The target is a DUF4176 domain-containing protein from Bacillales. Its site combines hydrophobic strand residues with loops rich in charged and polar side chains.

Target sequence: MNDFNERLLPIGTVVKLKEVRKLVMIYGRFQKQASTGQTFDYVSVPYPEGNINEDYNLFFNRNMIESVQHVGMKSPEEEQMSQQVEQDIAQQKQATTQ

The starting design is a helical minibinder of 87 residues: QDENLLQRLLFLVLYYNFMSEEEFLKEFKEILKELHKVYKNKEEFKKKFERFLKVIEYWIEDEEQFKKLKKILEKQFEEFVEKYYNQ

The two are predicted to dock like this:
């Protein structure tokens, strides 16, 4: 239950972001943005439109989330993927320490 | 390539209130440098920047803040164009 706030949200989760008027749906997690080399917690599309085109894909980190409107589907397969992503995040955090 | 730069600018605008103005302008200039590598023609460069601002306006909740920030971005953009396209 409390792991929800500590772990990345599942694919398909819909959130309201600070300063953003549209809801977004998460379709990727722990994604490196090629132009900056920066890794982001999430990549998303506008909700309910979905994939309009690449101009409207939005990368963001969890600190941008104002509220969660819908939590994406959880399954054994999703849990296994989430564990791997958490390991990757932990390894990156150890390299930078806070 | 252009889509990545648009996303970078959108992210920069969304995080404006969480960074110093110096950091903001430095990152914006880097975005313009990368866009310049793609668009050598001055008018194409300007048109692409205008498209970026339109997409960003679609996302931004605080229209009045964006209006003010847009003036800052446009001023920096014009200075960049003068320096790099009017050799």
């Amino acid at each position: 239950m409390n792991d929800f706030n500590e772990r990345l949200l599942p694919i398909g989760t819909v959130v309201k972001l600070k300063e953003v008027r549209k809801l977004v749906m998460i379709y990727g997690r722990f994604q490196k943005q090629a132009s900056t080399g920066q890794t982001f917690d999430y990549v998303s599309v506008p909700y309910p439109e979905g994939n309009i085109n690449e101009d409207y894909n939005l990368f963001f980190n969890r600190n941008m989330i104002e509220s969660v409107q819908h939590v994406g589907m959880k399954s054994p397969e999703e849990e296994q993927m989430s564990q791997q992503v958490e390991q990757d995040i932990a390894q990156q955090k150890q390299a930078t320490t806070q | 390539q252009d889509e990545n730069l648009l996303q970078r600018l959108l992210f920069l605008v969304l995080y404006y209130n969480f960074m110093s103005e110096e950091e903001f302008l430095k990152e914006f200039k880097e975005i313009l440098k990368e866009l310049h590598k793609v668009y050598k023609n001055k008018e194409e460069f300007k048109k692409k920047f205008e498209r970026f601002l339109k997409v960003i306006e679609y996302w931004i909740e605080d229209e009045e803040q964006f209006k003010k920030l847009k003036k800052i971005l446009e001023k920096q953009f014009e200075e960049f164009v003068e320096k790099y396209y009017n050799q």

Every structure and effect on binding here is a computed guess, presumably reasonable, and none is measured.

## Mutant 1

What happens with leucine in place of the binder's Val55 and arginine in place of its Glu61?

Prediction: Predicted affinity is about unchanged. Leu55, in helix 3, keeps valine's contacts with target Asp55 and Tyr56. Loop residue 61 trades a salt bridge to target Lys16 for one to target Glu66, perhaps an even exchange. The starting design remains the current lead.

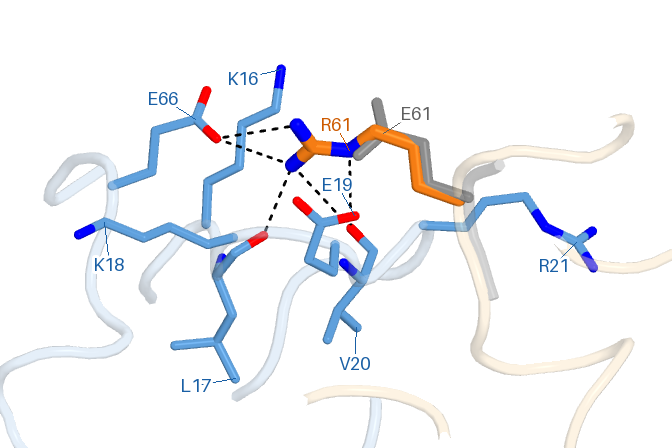
Arginine (orange) in place of Glu61 (gray), with target residues including Lys16, Glu19 and Glu66 in blue. These views use one predicted model apiece and draw its polar contacts as dashes; the text follows the consensus of the predictions, so the two can differ.

## Mutant 2

How does isoleucine in place of Trp59, in helix 3, fare?

Prediction: It is expected to hurt. Tryptophan lies against target Val20, Lys22, Val24, Pro46 and Tyr56, whereas the mutant cannot be placed reliably. A small, branched side chain probably covers this broad patch poorly.

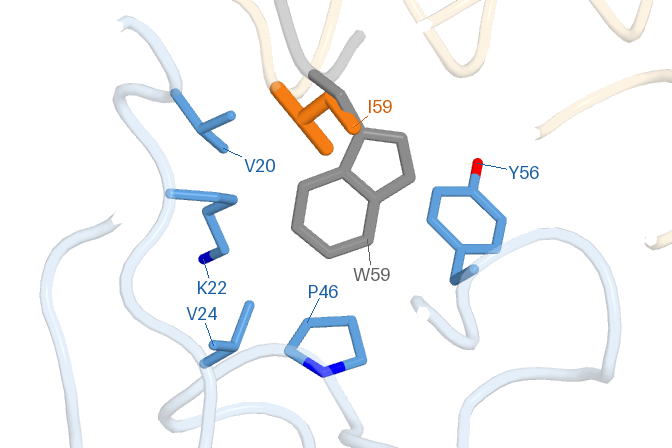
Isoleucine in place of Trp59, with target Val20, Pro46 and Tyr56.

## Mutant 3

What does arginine in place of Phe18, in the loop after helix 1, do?

Prediction: The predicted effect is positive. Phenylalanine has no lasting partner, while arginine forms a salt bridge with target Glu19, the likely source of the gain. Arg18 joins the current lead.

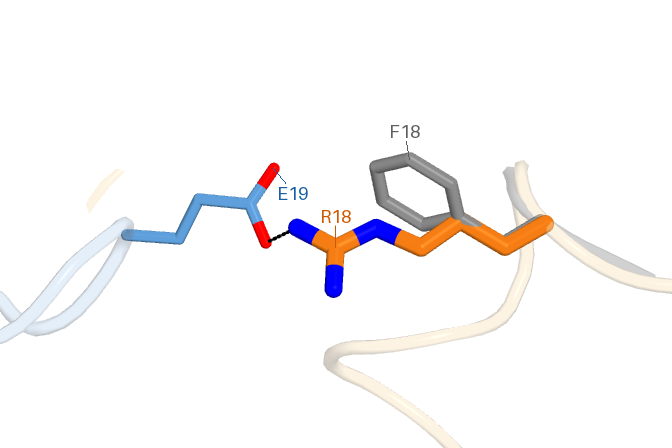
Arginine in place of Phe18, with target Glu19.

## Mutant 4

What about methionine in place of Gln1 and aspartate in place of Asn4?

Prediction: The predicted effect is neutral. Residue 1 loses touch with target Ser35, while Asp4, in helix 1, hydrogen-bonds to that serine's side chain and backbone. The changes may cancel, and neither is kept.

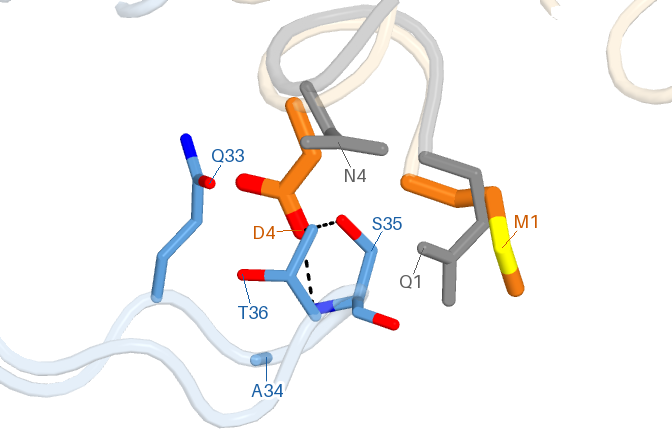
Aspartate in place of Asn4 and methionine in place of Gln1, with target Gln33 and Ser35.

## Mutant 5

How does histidine in place of Phe11, in helix 1, compare?

Prediction: Predicted affinity increases. Histidine still meets target Met64, adds target Phe40 and hydrogen-bonds to the backbone of target Phe59. A ring that both packs and satisfies a strand's polar backbone seems to suit this spot. His11 is kept.

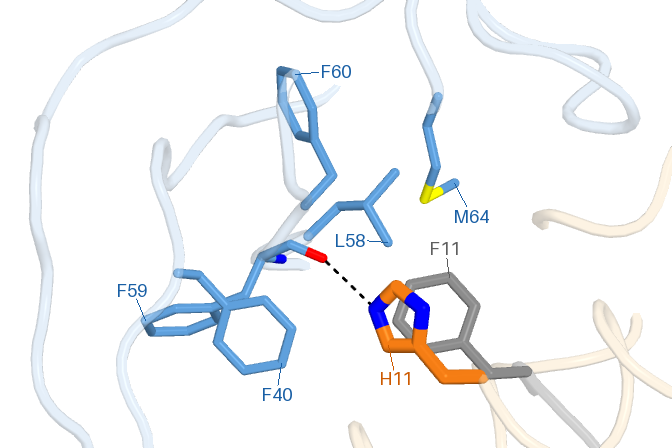
Histidine in place of Phe11, with target Phe40, Phe59 and Met64.

## Mutant 6

In helix 3, what follows from histidine in place of Arg51, valine in place of Lys54 and leucine in place of Tyr58?

Prediction: The combination is expected to hurt badly. The salt bridge to target Asp55 becomes a hydrogen bond, residue 54 stops grazing target Tyr56, and Leu58 misses target Pro46. These losses may add up, but their shares are unknown.

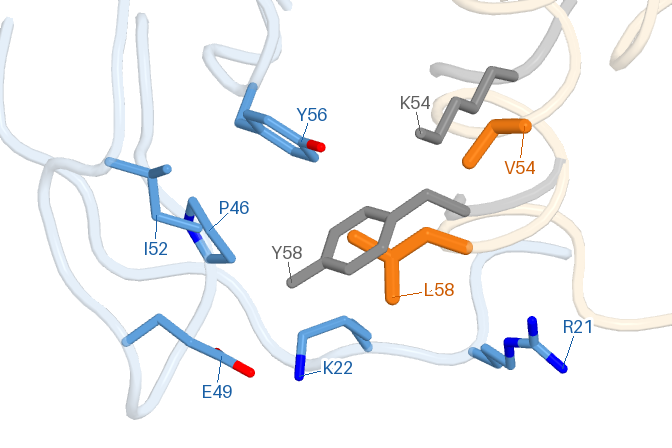
Leucine in place of Tyr58 and valine in place of Lys54, with target Lys22, Pro46 and Tyr56.

## Mutant 7

What comes of threonine in place of Leu14, tryptophan in place of Arg18 and threonine in place of Glu61?

Prediction: Predicted affinity decreases sharply, and no dependable binding arrangement emerges. All three original residues meet target Glu19, and Glu61 also pairs with target Lys16. Removing two salt bridges and a hydrophobic contact plausibly releases that stretch of the target.

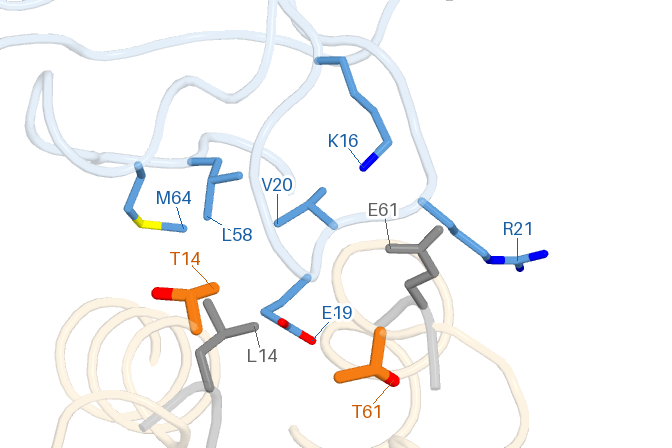
Threonine in place of both Glu61 and Leu14, with target Lys16, Glu19 and Val20.

## Mutant 8

What happens with tyrosine in place of both Leu6 and Arg18, plus isoleucine in place of Tyr58?

Prediction: The mutant is level with the current lead by the score. The binder shifts: Tyr6 hydrogen-bonds to the backbone of target Asp55, and Ile58 leaves target Arg21 and Lys22 for target Glu49 and Ile52. New contacts may offset residue 18's lost salt bridge. Nothing is adopted.

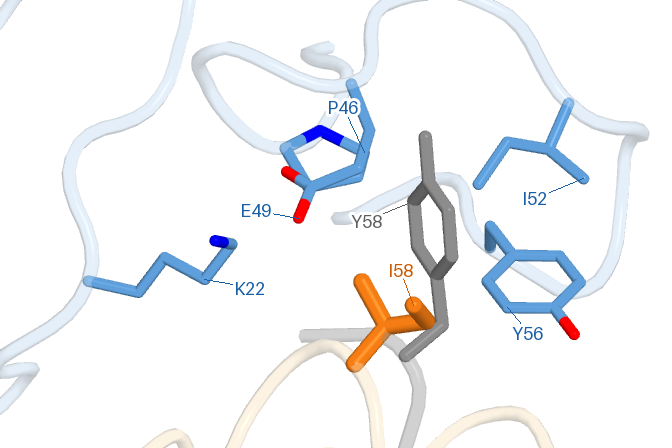
Isoleucine in place of Tyr58, with target Pro46, Glu49, Ile52 and Tyr56.

## Mutant 9

What does alanine in place of Leu14, in helix 1, do?

Prediction: The predicted effect is strongly negative. Leucine rests on target Glu19 and Val20, and with alanine the binder's position becomes uncertain. A methyl group is probably too short to preserve this packing.

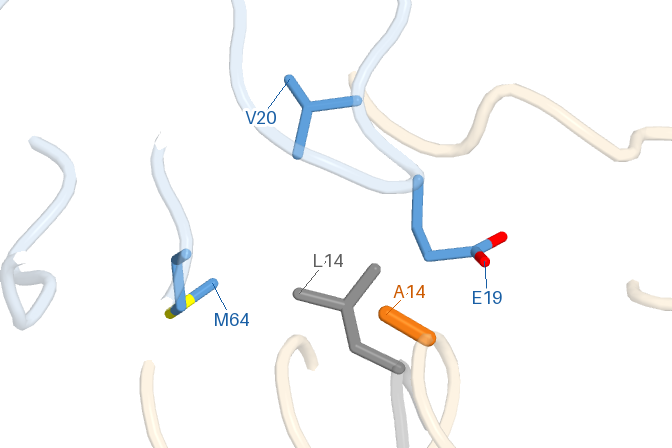
Alanine in place of Leu14, with target Glu19, Val20 and Met64.

## Mutant 10

How do glutamine in place of Glu3 and aspartate in place of Asn4 fare, early in helix 1?

Prediction: They are expected to help. Gln3 removes a negative charge beside target Glu54, and Asp4 adds hydrogen bonds to target Ala34 and Ser35. Less repulsion and better polar pairing may each contribute. Both edits carry forward.

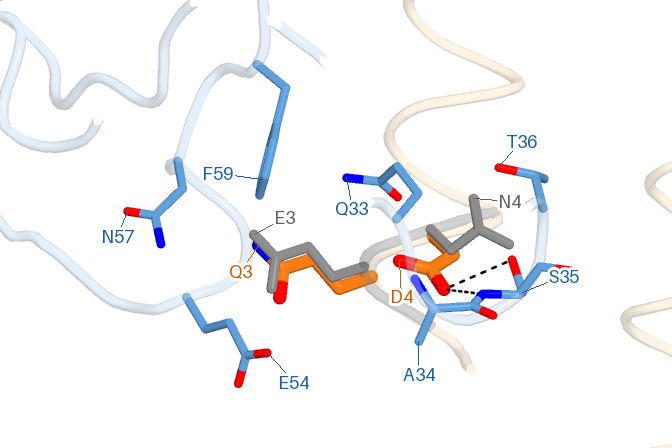
Aspartate in place of Asn4 and glutamine in place of Glu3, with target Ala34, Ser35 and Glu54.

## Mutant 11

What about asparagine in place of Gln7, phenylalanine in place of Trp59 and valine in place of Ile60?

Prediction: Predicted affinity holds about steady. Asn7 loses a hydrogen bond to target Asn57. The smaller ring at 59 gives up target Lys22 and Val24 but gains target Tyr56, and residue 60 stays peripheral. The current lead stands.

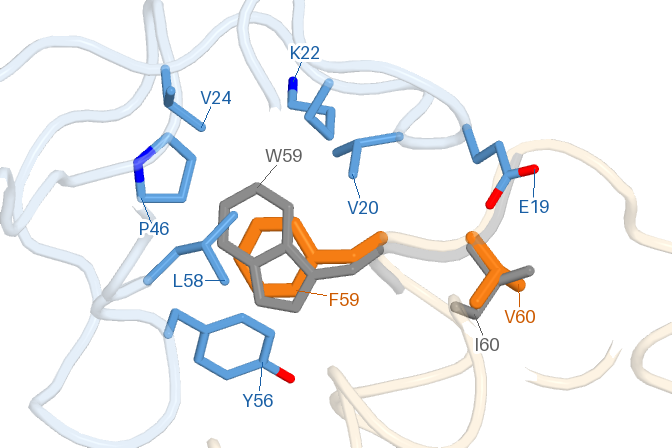
Phenylalanine in place of Trp59 and valine in place of Ile60, with target Val20, Pro46 and Tyr56.

## Mutant 12

What does asparagine in place of Gln7, in helix 1, do alone?

Prediction: It is expected to make little difference. The shorter amide reaches the backbone of target Phe59 but no longer that of target Asn57. That bond may be dispensable, or offset by new packing such as His11 against target Phe60. Gln7 stays.

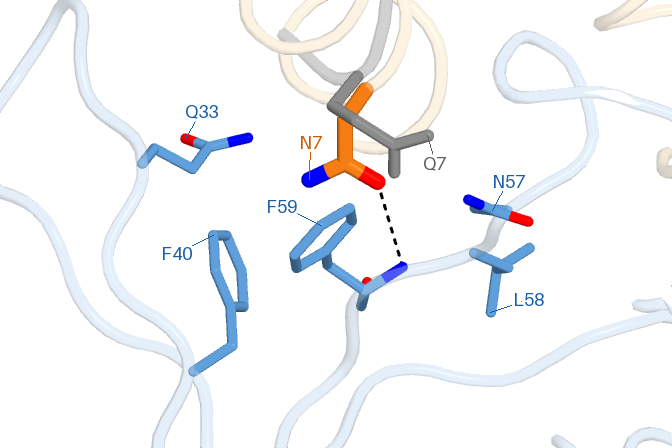
Asparagine in place of Gln7, with target Asn57 and Phe59.

## Mutant 13

And valine in place of Ile60 alone?

Prediction: The predicted effect is negligible. Either loop residue only brushes target Glu19 and Arg21, so one carbon fewer presumably matters little. The edit is set aside.

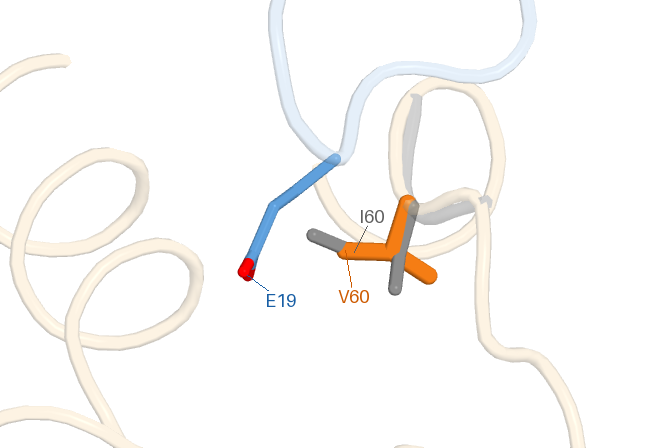
Valine in place of Ile60, with target Glu19.

## Mutant 14

How do asparagine in place of Gln7 and valine in place of Ile60 behave together?

Prediction: By the score they roughly tie with the current lead, which stays. Asn7 again keeps its bond to target Phe59 while Val60 remains at the fringe, with no sign of cooperation.

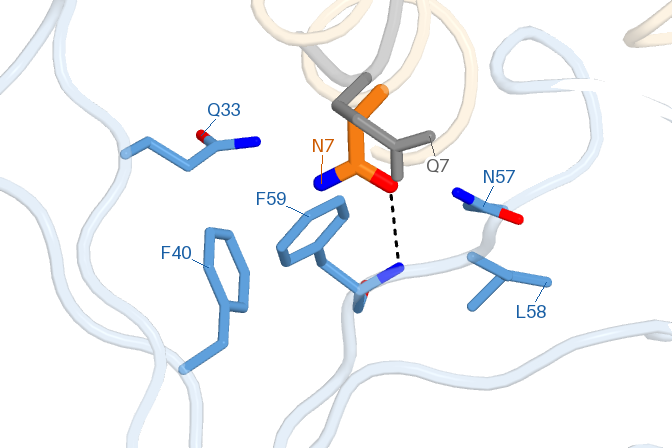
Asparagine in place of Gln7, with target Asn57, Leu58 and Phe59.

## Mutant 15

What follows from lysine in place of Arg18 and tyrosine in place of Arg51?

Prediction: Predicted affinity hardly moves. Salt bridges to target Glu19 and Asp55 disappear, though Tyr51 packs against and hydrogen-bonds to the aspartate. The contacts do not fully explain this tolerance. Both arginines stay.

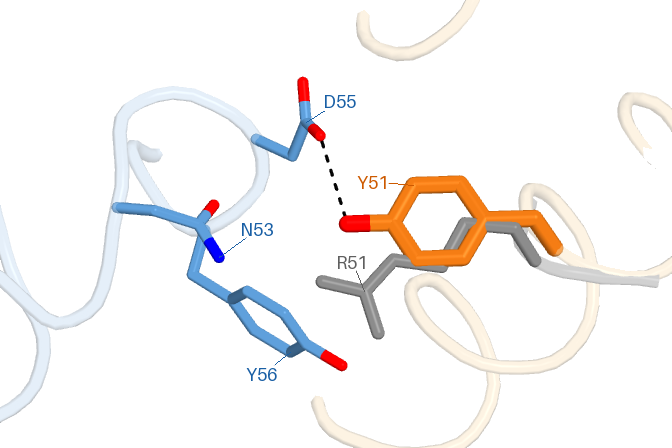
Tyrosine in place of Arg51, with target Asp55 and Tyr56.

## Mutant 16

What happens with aspartate in place of Gln3 and tyrosine in place of Arg18?

Prediction: This mutant is inferior by the score. Asp3 brings negative charge close to target Glu54 and Asp55, and Tyr18 loses the salt bridge to target Glu19. Repulsion is the likelier cause, since mutant 8 tolerates Tyr18, but neither edit is tested alone.

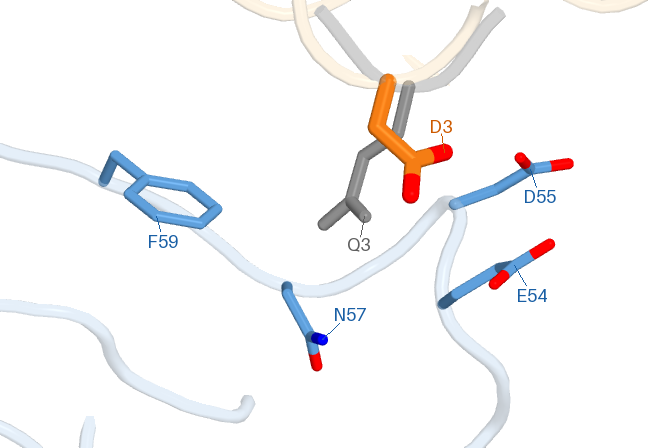
Aspartate in place of Gln3, with target Glu54 and Asp55.

## Mutant 17

How do phenylalanine in place of Arg51 and glutamine in place of Glu63 compare?

Prediction: They are expected neither to help nor to hurt. Phe51 leans on target Asp55, perhaps making up for the salt bridge, and residue 63, in helix 4, loses only a faint contact with target Arg21. Neither is adopted.

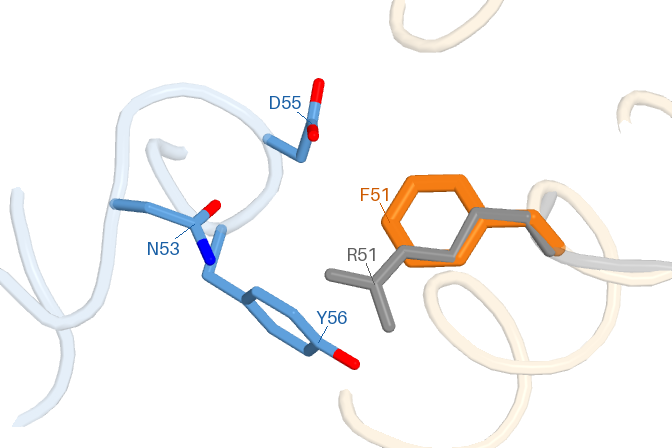
Phenylalanine in place of Arg51, with target Asp55 and Tyr56.

## Mutant 18

What comes of methionine in place of Gln3 and valine in place of Leu6?

Prediction: Predicted affinity decreases. Met3 adds contact with target Phe59, but the shorter Val6 scarcely reaches target Asp55. That lost packing, or a nonpolar residue 3 beside an acidic loop, could be responsible.

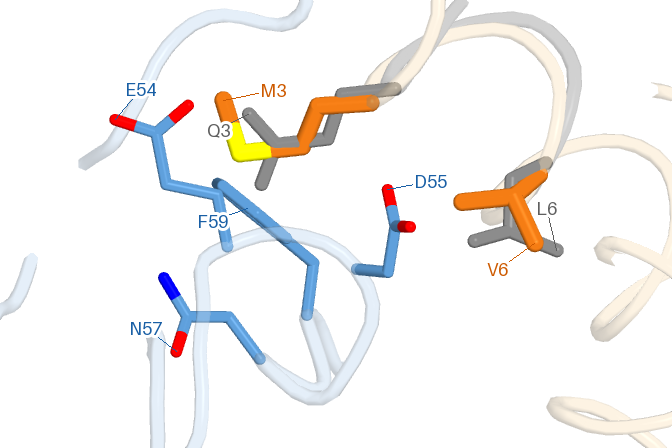
Methionine in place of Gln3 and valine in place of Leu6, with target Glu54, Asp55 and Phe59.

## Mutant 19

What about threonine in place of Lys48, phenylalanine in place of Trp59 and valine in place of Ile60?

Prediction: The mutant is superior by the score and becomes the current lead. Binder Phe59 again trades target Lys22 and Val24 for target Tyr56, while Gln3 and Asp4 gain hydrogen bonds to target Asp55 and Gln33, respectively. Residue 48, in helix 3, has no stable target contact before or after, and the other two edits appear in neutral mutant 11, so the contacts leave the cause unclear.

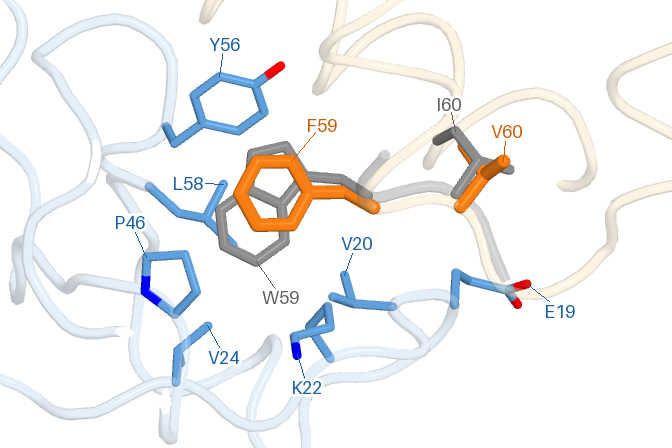
Phenylalanine in place of Trp59 and valine in place of Ile60, with target Val20, Tyr56 and Leu58.

## What the target wants

Mutant 19 is the best design overall, far superior to the start by the score, with a confidently predicted interface. It carries Gln3, Asp4, His11, Arg18, Thr48, Phe59 and Val60.

Final sequence: QDQDLLQRLLHLVLYYNRMSEEEFLKEFKEILKELHKVYKNKEEFKKTFERFLKVIEYFVEDEEQFKKLKKILEKQFEEFVEKYYNQ

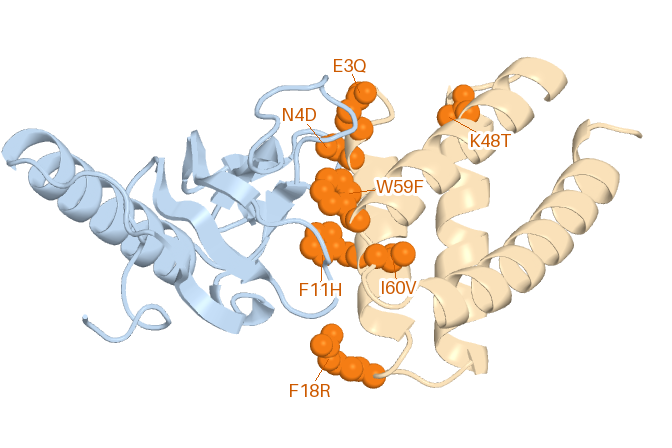
The final complex, with the target pale blue, the binder pale orange and side chains that differ from the start as orange spheres.

The predictions favor two hydrophobic anchors: leucine at binder position 14 against target Glu19 and Val20, and an aromatic ring at 59 over target Val20, Pro46 and Leu58. Along helix 1, they favor a neutral polar residue at 3, aspartate at 4 for target Ser35, and an amide at 7 and histidine at 11 for the backbone of target Phe59.

Arg18, Arg51 and Glu61 pair with target Glu19, Asp55 and Lys16, respectively, although each is replaceable in some combination. The predictions argue against alanine at 14 and isoleucine at 59. Less certainly, because the edits come in groups, they also discourage an acid at 3, a shorter side chain at 6, and trimming positions 51, 54 and 58 together.